The target is a Roadblock/LC7 family protein from Methanococcales.

Target sequence: MGNRDLSNLIKRAYLQSLKGEREGDREEEVEAIRETIKSAKKIVVATNNEKKFKVIKNIISEICDAEIKMIDLDTKVADLSRMPAIAKGLIALDVEDADLYIARGRLGVPGSGSMLVIMDSKGRILTASLSESSAIHKESLERRIEKEVKDALRRVGL

Starting minibinder sequence: MKKYILKDTALLNIMVGLFMAISDIDEADREIKKIINSRYKNNPEGKKEALEVLRIIRKALER

Predicted structure:
Amino acid sequence: MGNRDLSNLIKRAYLQSLKGEREGDREEEVEAIRETIKSAKKIVVATNNEKKFKVIKNIISEICDAEIKMIDLDTKVADLSRMPAIAKGLIALDVEDADLYIARGRLGVPGSGSMLVIMDSKGRILTASLSESSAIHKESLERRIEKEVKDALRRVGL
Amino acid sequence: MKKYILKDTALLNIMVGLFMAISDIDEADREIKKIINSRYKNNPEGKKEALEVLRIIRKALER
Repeated sequence: MGNRDLSNLIKRAYLQSLKGEREGDREEEVEAIRETIKSAKKIVVATNNEKKFKVIKNIISEICDAEIKMIDLDTKVADLSRMPAIAKGLIALDVEDADLYIARGRLGVPGSGSMLVIMDSKGRILTASLSESSAIHKESLERRIEKEVKDALRRVGL
Repeated sequence: MKKYILKDTALLNIMVGLFMAISDIDEADREIKKIINSRYKNNPEGKKEALEVLRIIRKALER
């Protein structure tokens, strides 16, 4: 299922939503997203932190046969954005050629929580997980990232 | 830690796009609420879930 096929499903979903004819994802749309993720050949993770990258790579490698690369620049400038996690994905999209882009960062302002997103080559969010901030964390950062990635994948049946 | 997953991919992309593009967060919130209300007019449980995700994102932007 290529990028054009997913784009056609998305256009239909948008038009139906404008007419009030639908709510939520339909099974064929979830299936198309799942296949887009599974068929990826190259994935870029928008971090230059090797610990974070390894966590994400290990999980994604179980889902598809893609070449998974870490972005080779610091994405900290994304913290100037209103939604840093999204901006990290957009930076990766702008500087790297890949089928998918995976980003994690602040949901909004400092202390506001986190967002993990998987974007396609058009910058569309295919899936995401959002977490509220907690002042007290009982789990390591690596464990939290692991859960965020798994939750985002589980959303689309992976 | 409470985690949120919105099972409406088109709506999630709209929320992110509007909050990234519109400088007035109150205006973005109002426009997204109109969209949610239209899309979920016959599904009060789904509407409640979508509004909760909107609330979390909006709160994250205000501090």

All structures and binding outcomes described here are computed, and none has been measured.

What does Lys3Val do in the binder's N-terminal loop?

Result: The variant is predicted to bind better and becomes the incumbent. Lysine formed a salt bridge with the target's Asp151, whereas valine packs against both Asp151 and Lys147. A compact nonpolar group may suit this spot because it can rest on those side chains without bringing a positive charge near Lys147.

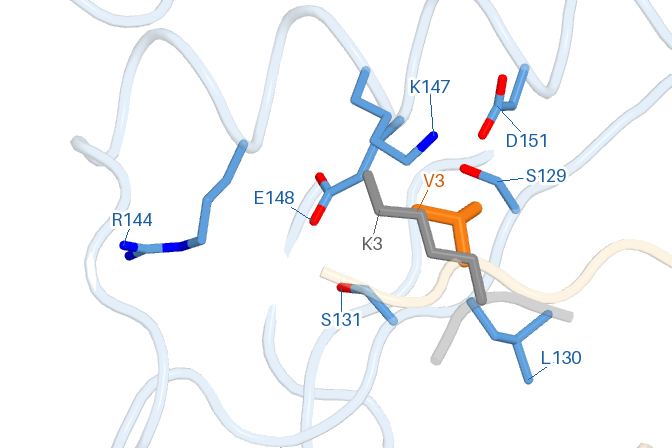
Lys3Val near target Lys147 and Asp151, with the old side chain gray, the new one orange and target residues blue. These views use one predicted model apiece and draw its polar contacts as dashes; the discussion ignores those that don't recur across predictions.

How does Val16Met fare in the binder's first helix?

Result: It comes out behind in the prediction. Valine sits against the target's hydrophobic Met83, Ile86 and Ile125. Methionine keeps these partners and reaches Met115, but binder Arg39 loses its hydrogen bond to target Ser17. The longer side chain may disturb how the binder sits.

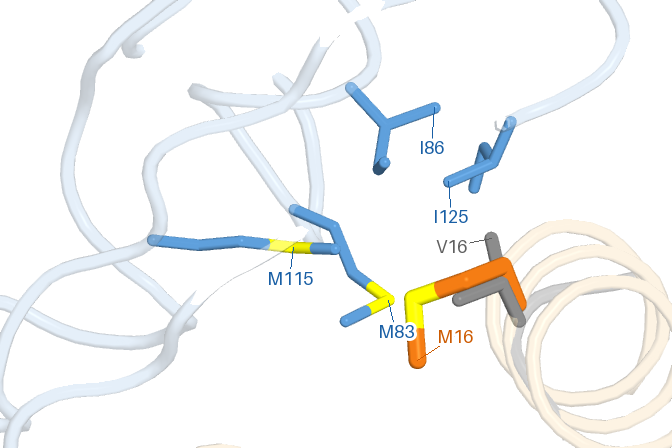
Val16Met among target Met83, Ile86, Met115 and Ile125.

What about Thr9Ile, earlier in that helix?

Result: The prediction is about level, so the incumbent stays. Threonine's side chain hydrogen-bonds to target Asp25 and Arg155. Isoleucine instead packs against them and against Ile125 and Leu126, while the backbone bond to Asp25 survives. The new packing plausibly offsets the lost polar bonds.

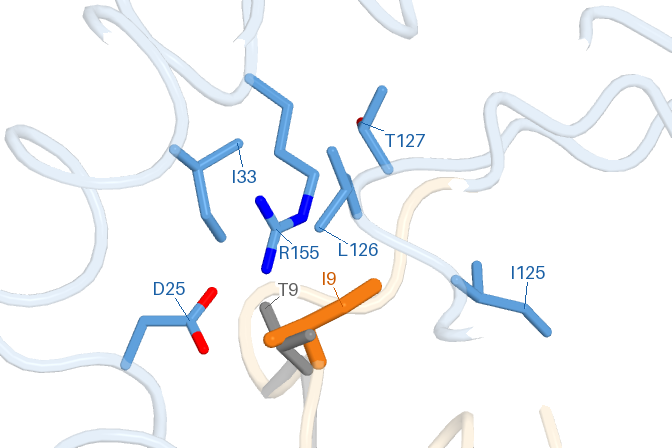
Thr9Ile with target Asp25, Ile125, Leu126 and Arg155.

Does Asn43Gln, in the loop after the binder's second helix, make a difference?

Result: Predicted binding hardly moves, and the edit is dropped. The longer amide still lies against target Glu23 but no longer hydrogen-bonds to it, which suggests that bond contributes little.

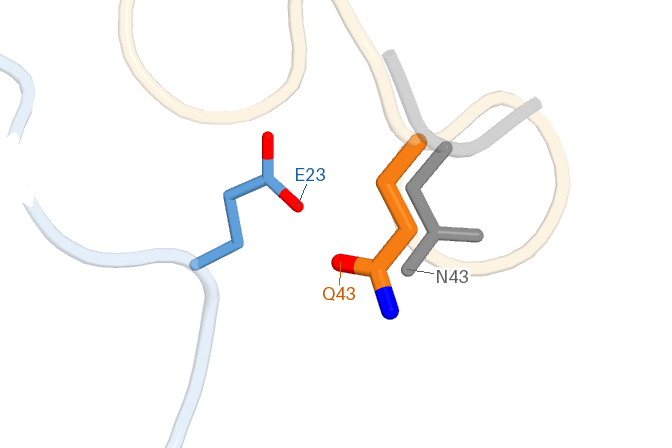
Asn43Gln beside target Glu23.

What follows from Ser38Gly in the second helix?

Result: The variant roughly ties in the prediction and is not kept. Serine only grazed target Gly20, and glycine has no lasting contact, so there was probably little to lose.

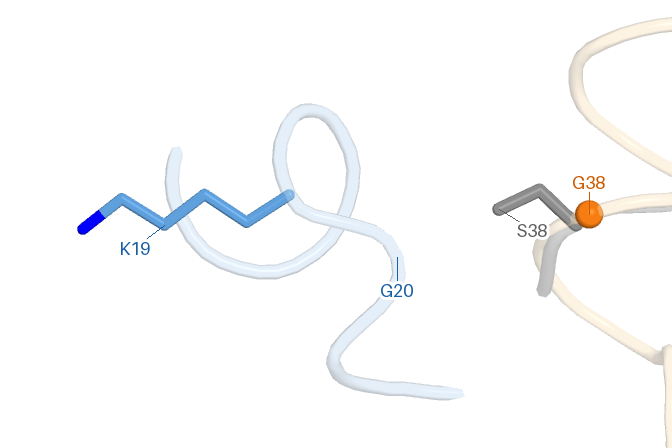
Ser38Gly near target Lys19 and Gly20.

How does the N-terminal loop respond to Lys7Ile?

Result: This variant is predicted to bind worse. Lys7 made a backbone-to-backbone hydrogen bond with target Asp25, a residue that isoleucine merely brushes. Binder Asp8 and Tyr40 also lose their bonds to the backbone of target Gly24. The branched side chain may favor a loop shape that pairs poorly with the target.

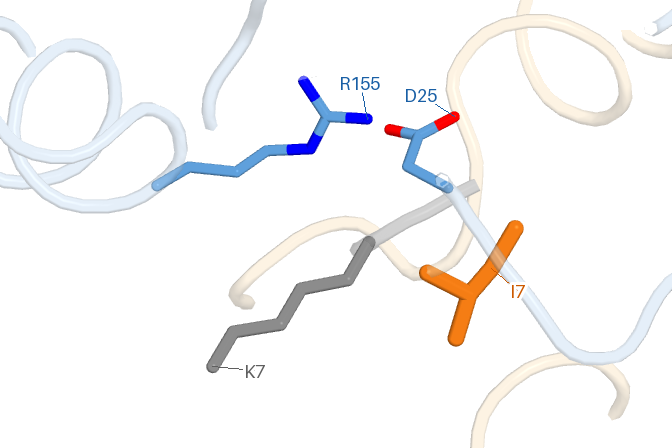
Lys7Ile near target Asp25 and Arg155.

What happens with Arg39Gln in the second helix?

Result: It comes out ahead in the prediction, and Gln39 joins Val3 in the incumbent. Glutamine preserves arginine's hydrogen bond and packing with target Ser17. It also packs against target Arg22 and bonds to its backbone. A neutral amide can probably approach that positive residue more easily than another arginine can.

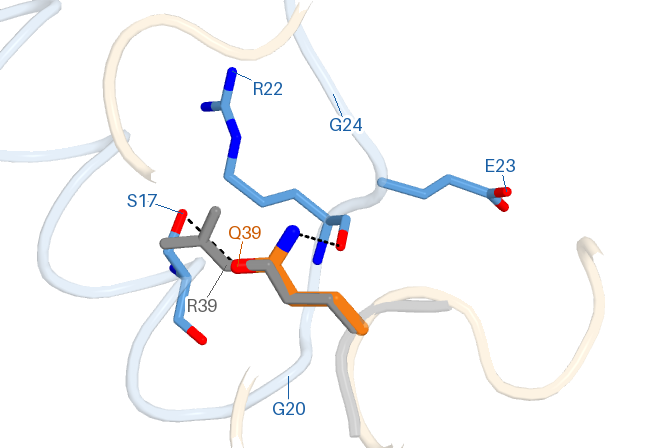
Arg39Gln with target Ser17 and Arg22.

How does Val16Trp do in the first helix?

Result: The prediction puts it behind the incumbent. Tryptophan meets the same target residues as valine, Met83, Ile86 and Ile125, while binder Tyr4 loses its packing on target Leu130. Taken with the methionine variant, this suggests that the patch prefers a small side chain.

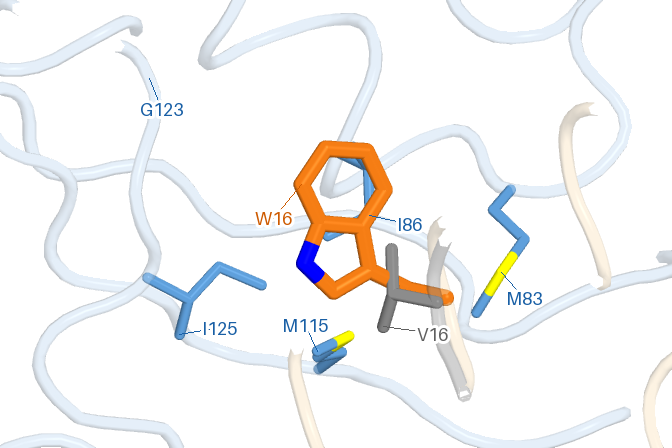
Val16Trp against target Met83, Ile86 and Ile125.

What if Val3Leu and Leu6Tyr in the N-terminal loop are combined with Leu61Arg in the third helix?

Result: The combination is predicted to bind far worse. Leu3 extends valine's contacts to target Ser131 and Glu148, and Tyr6 adds packing and a hydrogen bond along the target strand at Thr127 and Ala128. However, Arg61 puts a positive charge beside target Arg82, where leucine simply packed. Repulsion is a plausible cause, though no edit is isolated.

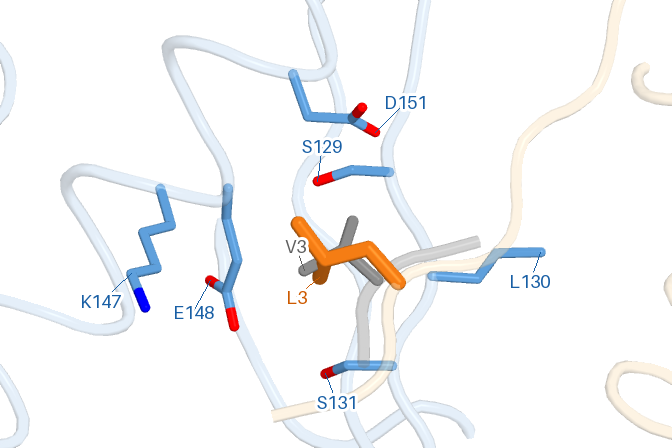
Val3Leu near target Ser131, Lys147, Glu148 and Asp151.

What is the effect of Leu12Tyr in the first helix?

Result: It falls far behind in the prediction, with no reliable bound arrangement. Leucine only lightly touched target Met115, Ile125 and Ala128. Light contact need not mean spare room, and tyrosine may be too bulky or polar for this hydrophobic site.

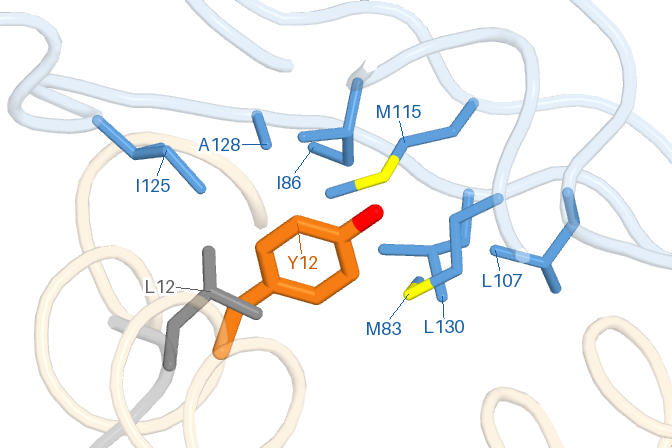
Leu12Tyr laid onto the earlier design's pose, near target Met115, Ile125 and Ala128.

How do Thr9Ser, Ala10Glu and Ile14Val fare together in that helix?

Result: Predicted binding is far worse, and the binder cannot be placed with confidence. In the incumbent, Thr9 packs on target Ile33 and Leu126, Ala10 on Ala13 and Tyr14, and Ile14 on Tyr14. Trimming side chains while putting a charge into this packed face could unsettle it, but the individual effects are unknown.

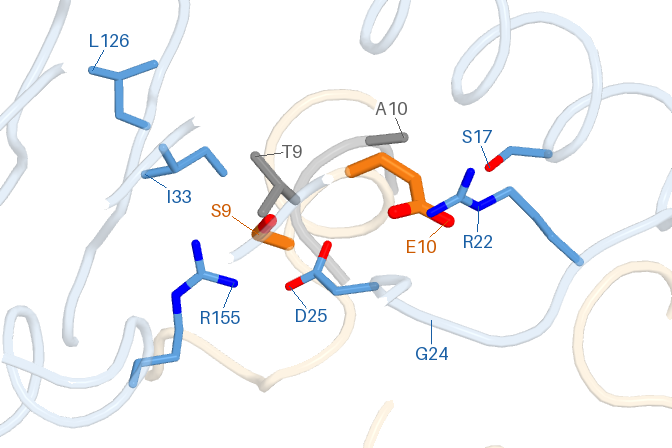
Thr9Ser and Ala10Glu laid onto the earlier design's pose, near target Ser17, Asp25, Ile33 and Leu126.

What comes of Val3Lys in the N-terminal loop, Met20Ala in the first helix and Gln39Ile in the second?

Result: The set comes out behind in the prediction. Lys3 only skims the target, and Ala20 gives up methionine's packing on target Met83 and Ile86. Ile39 touches target Ser17 and Glu23 but cannot make glutamine's hydrogen bonds. Any of these losses could contribute.

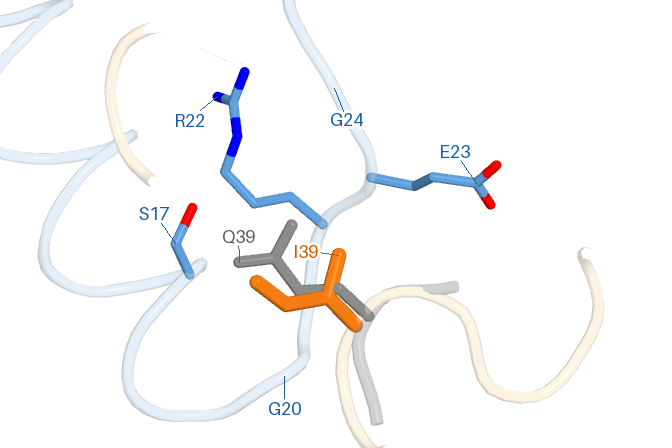
Gln39Ile near target Ser17, Arg22 and Glu23.

How about Asp8Glu and Asn43Asp in the binder's loops, with Ile14Leu in the first helix?

Result: This variant is predicted to bind far worse, and no trustworthy placement emerges. Asp8 had bonded to target Gly24 and Asp25, Ile14 had packed on Tyr14, and Asn43 had bonded to Glu23. A longer acid near Asp25 and a new one near Glu23 might be repelled, but without a dependable structure this is conjecture.

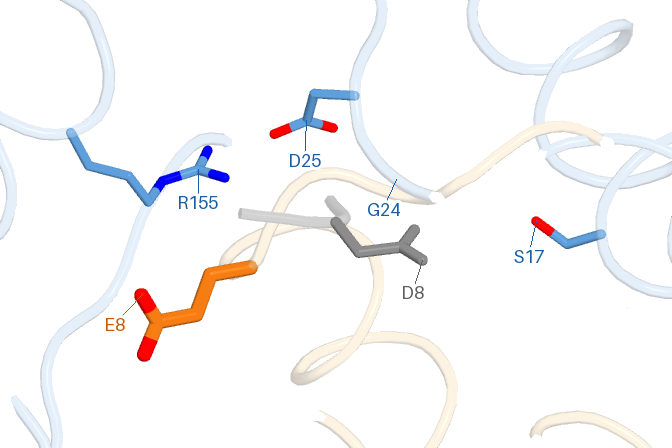
Asp8Glu laid onto the earlier design's pose, near target Gly24 and Asp25.

What do Gln39Arg and Tyr40His in the second helix do alongside Ile56Glu in the third?

Result: They come out behind in the prediction. Arg39 keeps the bond to target Ser17 but loses the one to Arg22, whose like charge is close by. His40 lacks tyrosine's bond to the backbone of target Gly24, and Glu56, like isoleucine, makes only glancing contact. The earlier comparison at position 39 makes arginine a likely contributor.

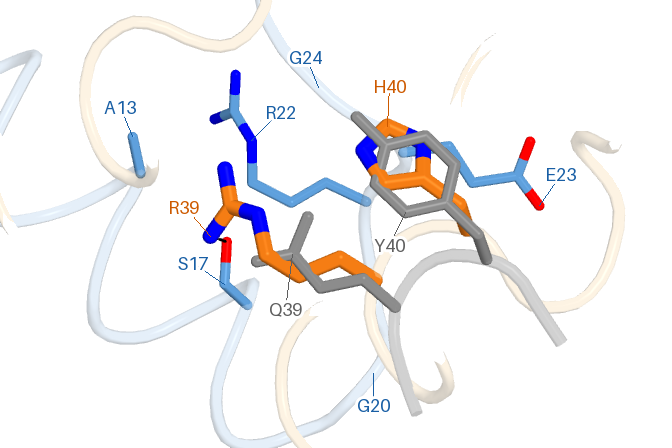
Gln39Arg and Tyr40His with target Ser17, Arg22, Glu23 and Gly24.

What does Ala60Glu do near the end of the third helix?

Result: Binding is predicted to be worse. Glutamate still packs on target Leu107, but alanine's backbone-to-backbone hydrogen bond with target Val109 disappears. A small side chain probably lets the backbones come close enough to pair.

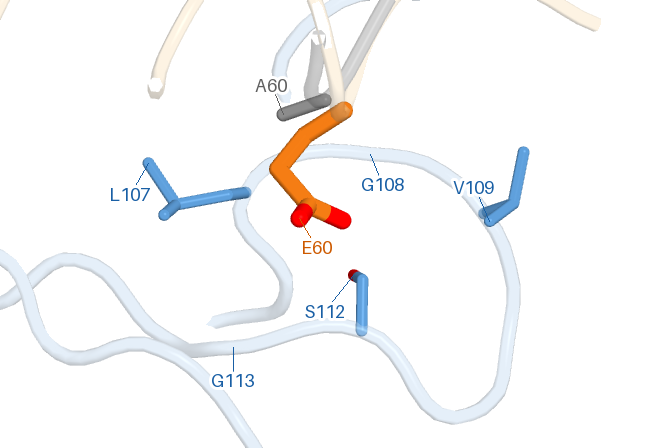
Ala60Glu beside target Leu107 and Val109.

Does the loop edit Asn43Lys change anything?

Result: The prediction is essentially unchanged, and asparagine stays. Lysine rests against target Glu23 without forming a salt bridge, despite their opposite charges. As with glutamine, losing the hydrogen bond seems to matter little.

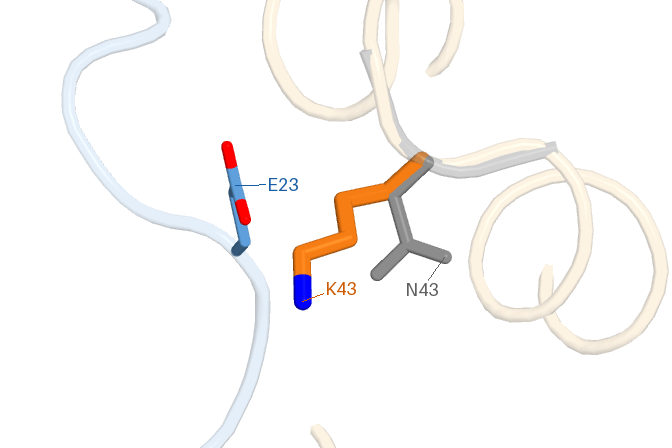
Asn43Lys beside target Glu23.

How do Thr9Ile and Ile14Arg in the first helix fare with Ile56His in the third?

Result: The variant is predicted to bind better, and all its edits enter the incumbent. Ile9 trades threonine's side-chain bonds for packing on target Ile10 and Ile33. Arg14 keeps contact with target Tyr14, reaches Leu18 and hydrogen-bonds to Ser17, using both its long stem and its polar tip. His56 packs on target Leu107, Leu130 and Glu132, which isoleucine only grazed. Binder Asp8 also gains a salt bridge with target Arg22. Thr9Ile alone was neutral in an earlier background, so the other edits may matter more, but neither is isolated.

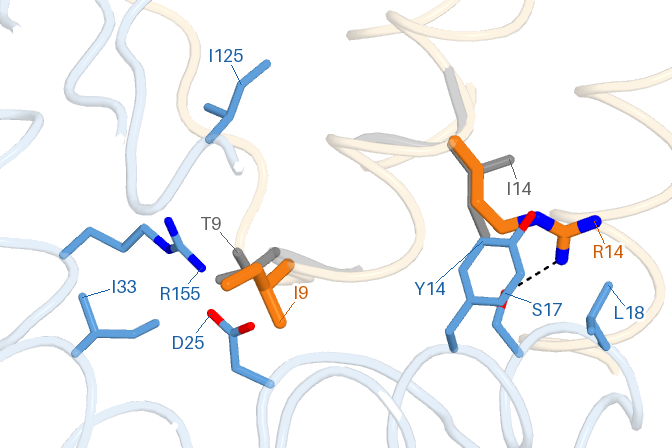
Thr9Ile and Ile14Arg with target Tyr14, Ser17, Leu18, Asp25 and Ile33.

What happens with Tyr40Glu in the second helix?

Result: It comes out behind in the prediction. Tyrosine packed on target Glu23 and bonded to the backbone of Gly24. Glutamate does neither and sets a negative charge beside Glu23, so lost contact and repulsion probably both count.

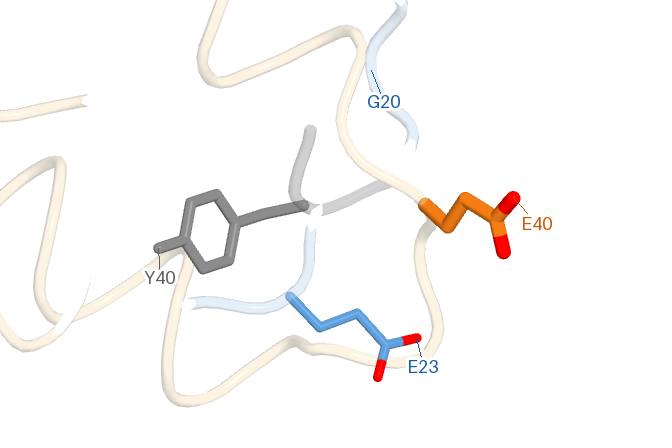
Tyr40Glu near target Gly20 and Glu23, with the old binder laid onto the new pose.

The best design overall carries Lys3Val, Thr9Ile, Ile14Arg, Arg39Gln and Ile56His. It is predicted to bind far better than the starting design, and its interface is modelled with confidence.

Final sequence: MKVYILKDIALLNRMVGLFMAISDIDEADREIKKIINSQYKNNPEGKKEALEVLRHIRKALER

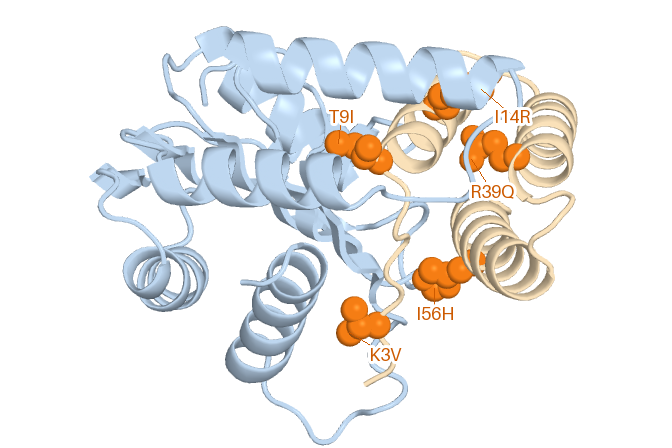
The whole final complex, with the target pale blue, the binder pale orange and side chains that differ from the start as orange spheres.

For this target, the predictions favor a binder whose N-terminal loop pairs its backbone with target Leu130, Glu132 and Asp25. Within that loop, they prefer compact valine at position 3 and lysine over isoleucine at 7. The first helix carries the hydrophobic contact with target Met83, Ile86 and Ile125, where Leu12 and Val16 do better than the larger residues tried and Met20 adds packing. Position 9 accepts threonine or isoleucine.

At the target's Ser17 to Gly24 stretch, the predictions favor uncharged hydrogen-bonding side chains, glutamine at binder position 39 and tyrosine at 40. Against target Val109, they prefer small alanine at 60. Binder Arg14 and His56 are supported only as part of a combination, while positions 38 and 43 tolerate the single edits tried. The main things to avoid are extra bulk at 12 and 16, edits that break backbone pairing, and like charges beside target Arg22, Glu23 and possibly Arg82.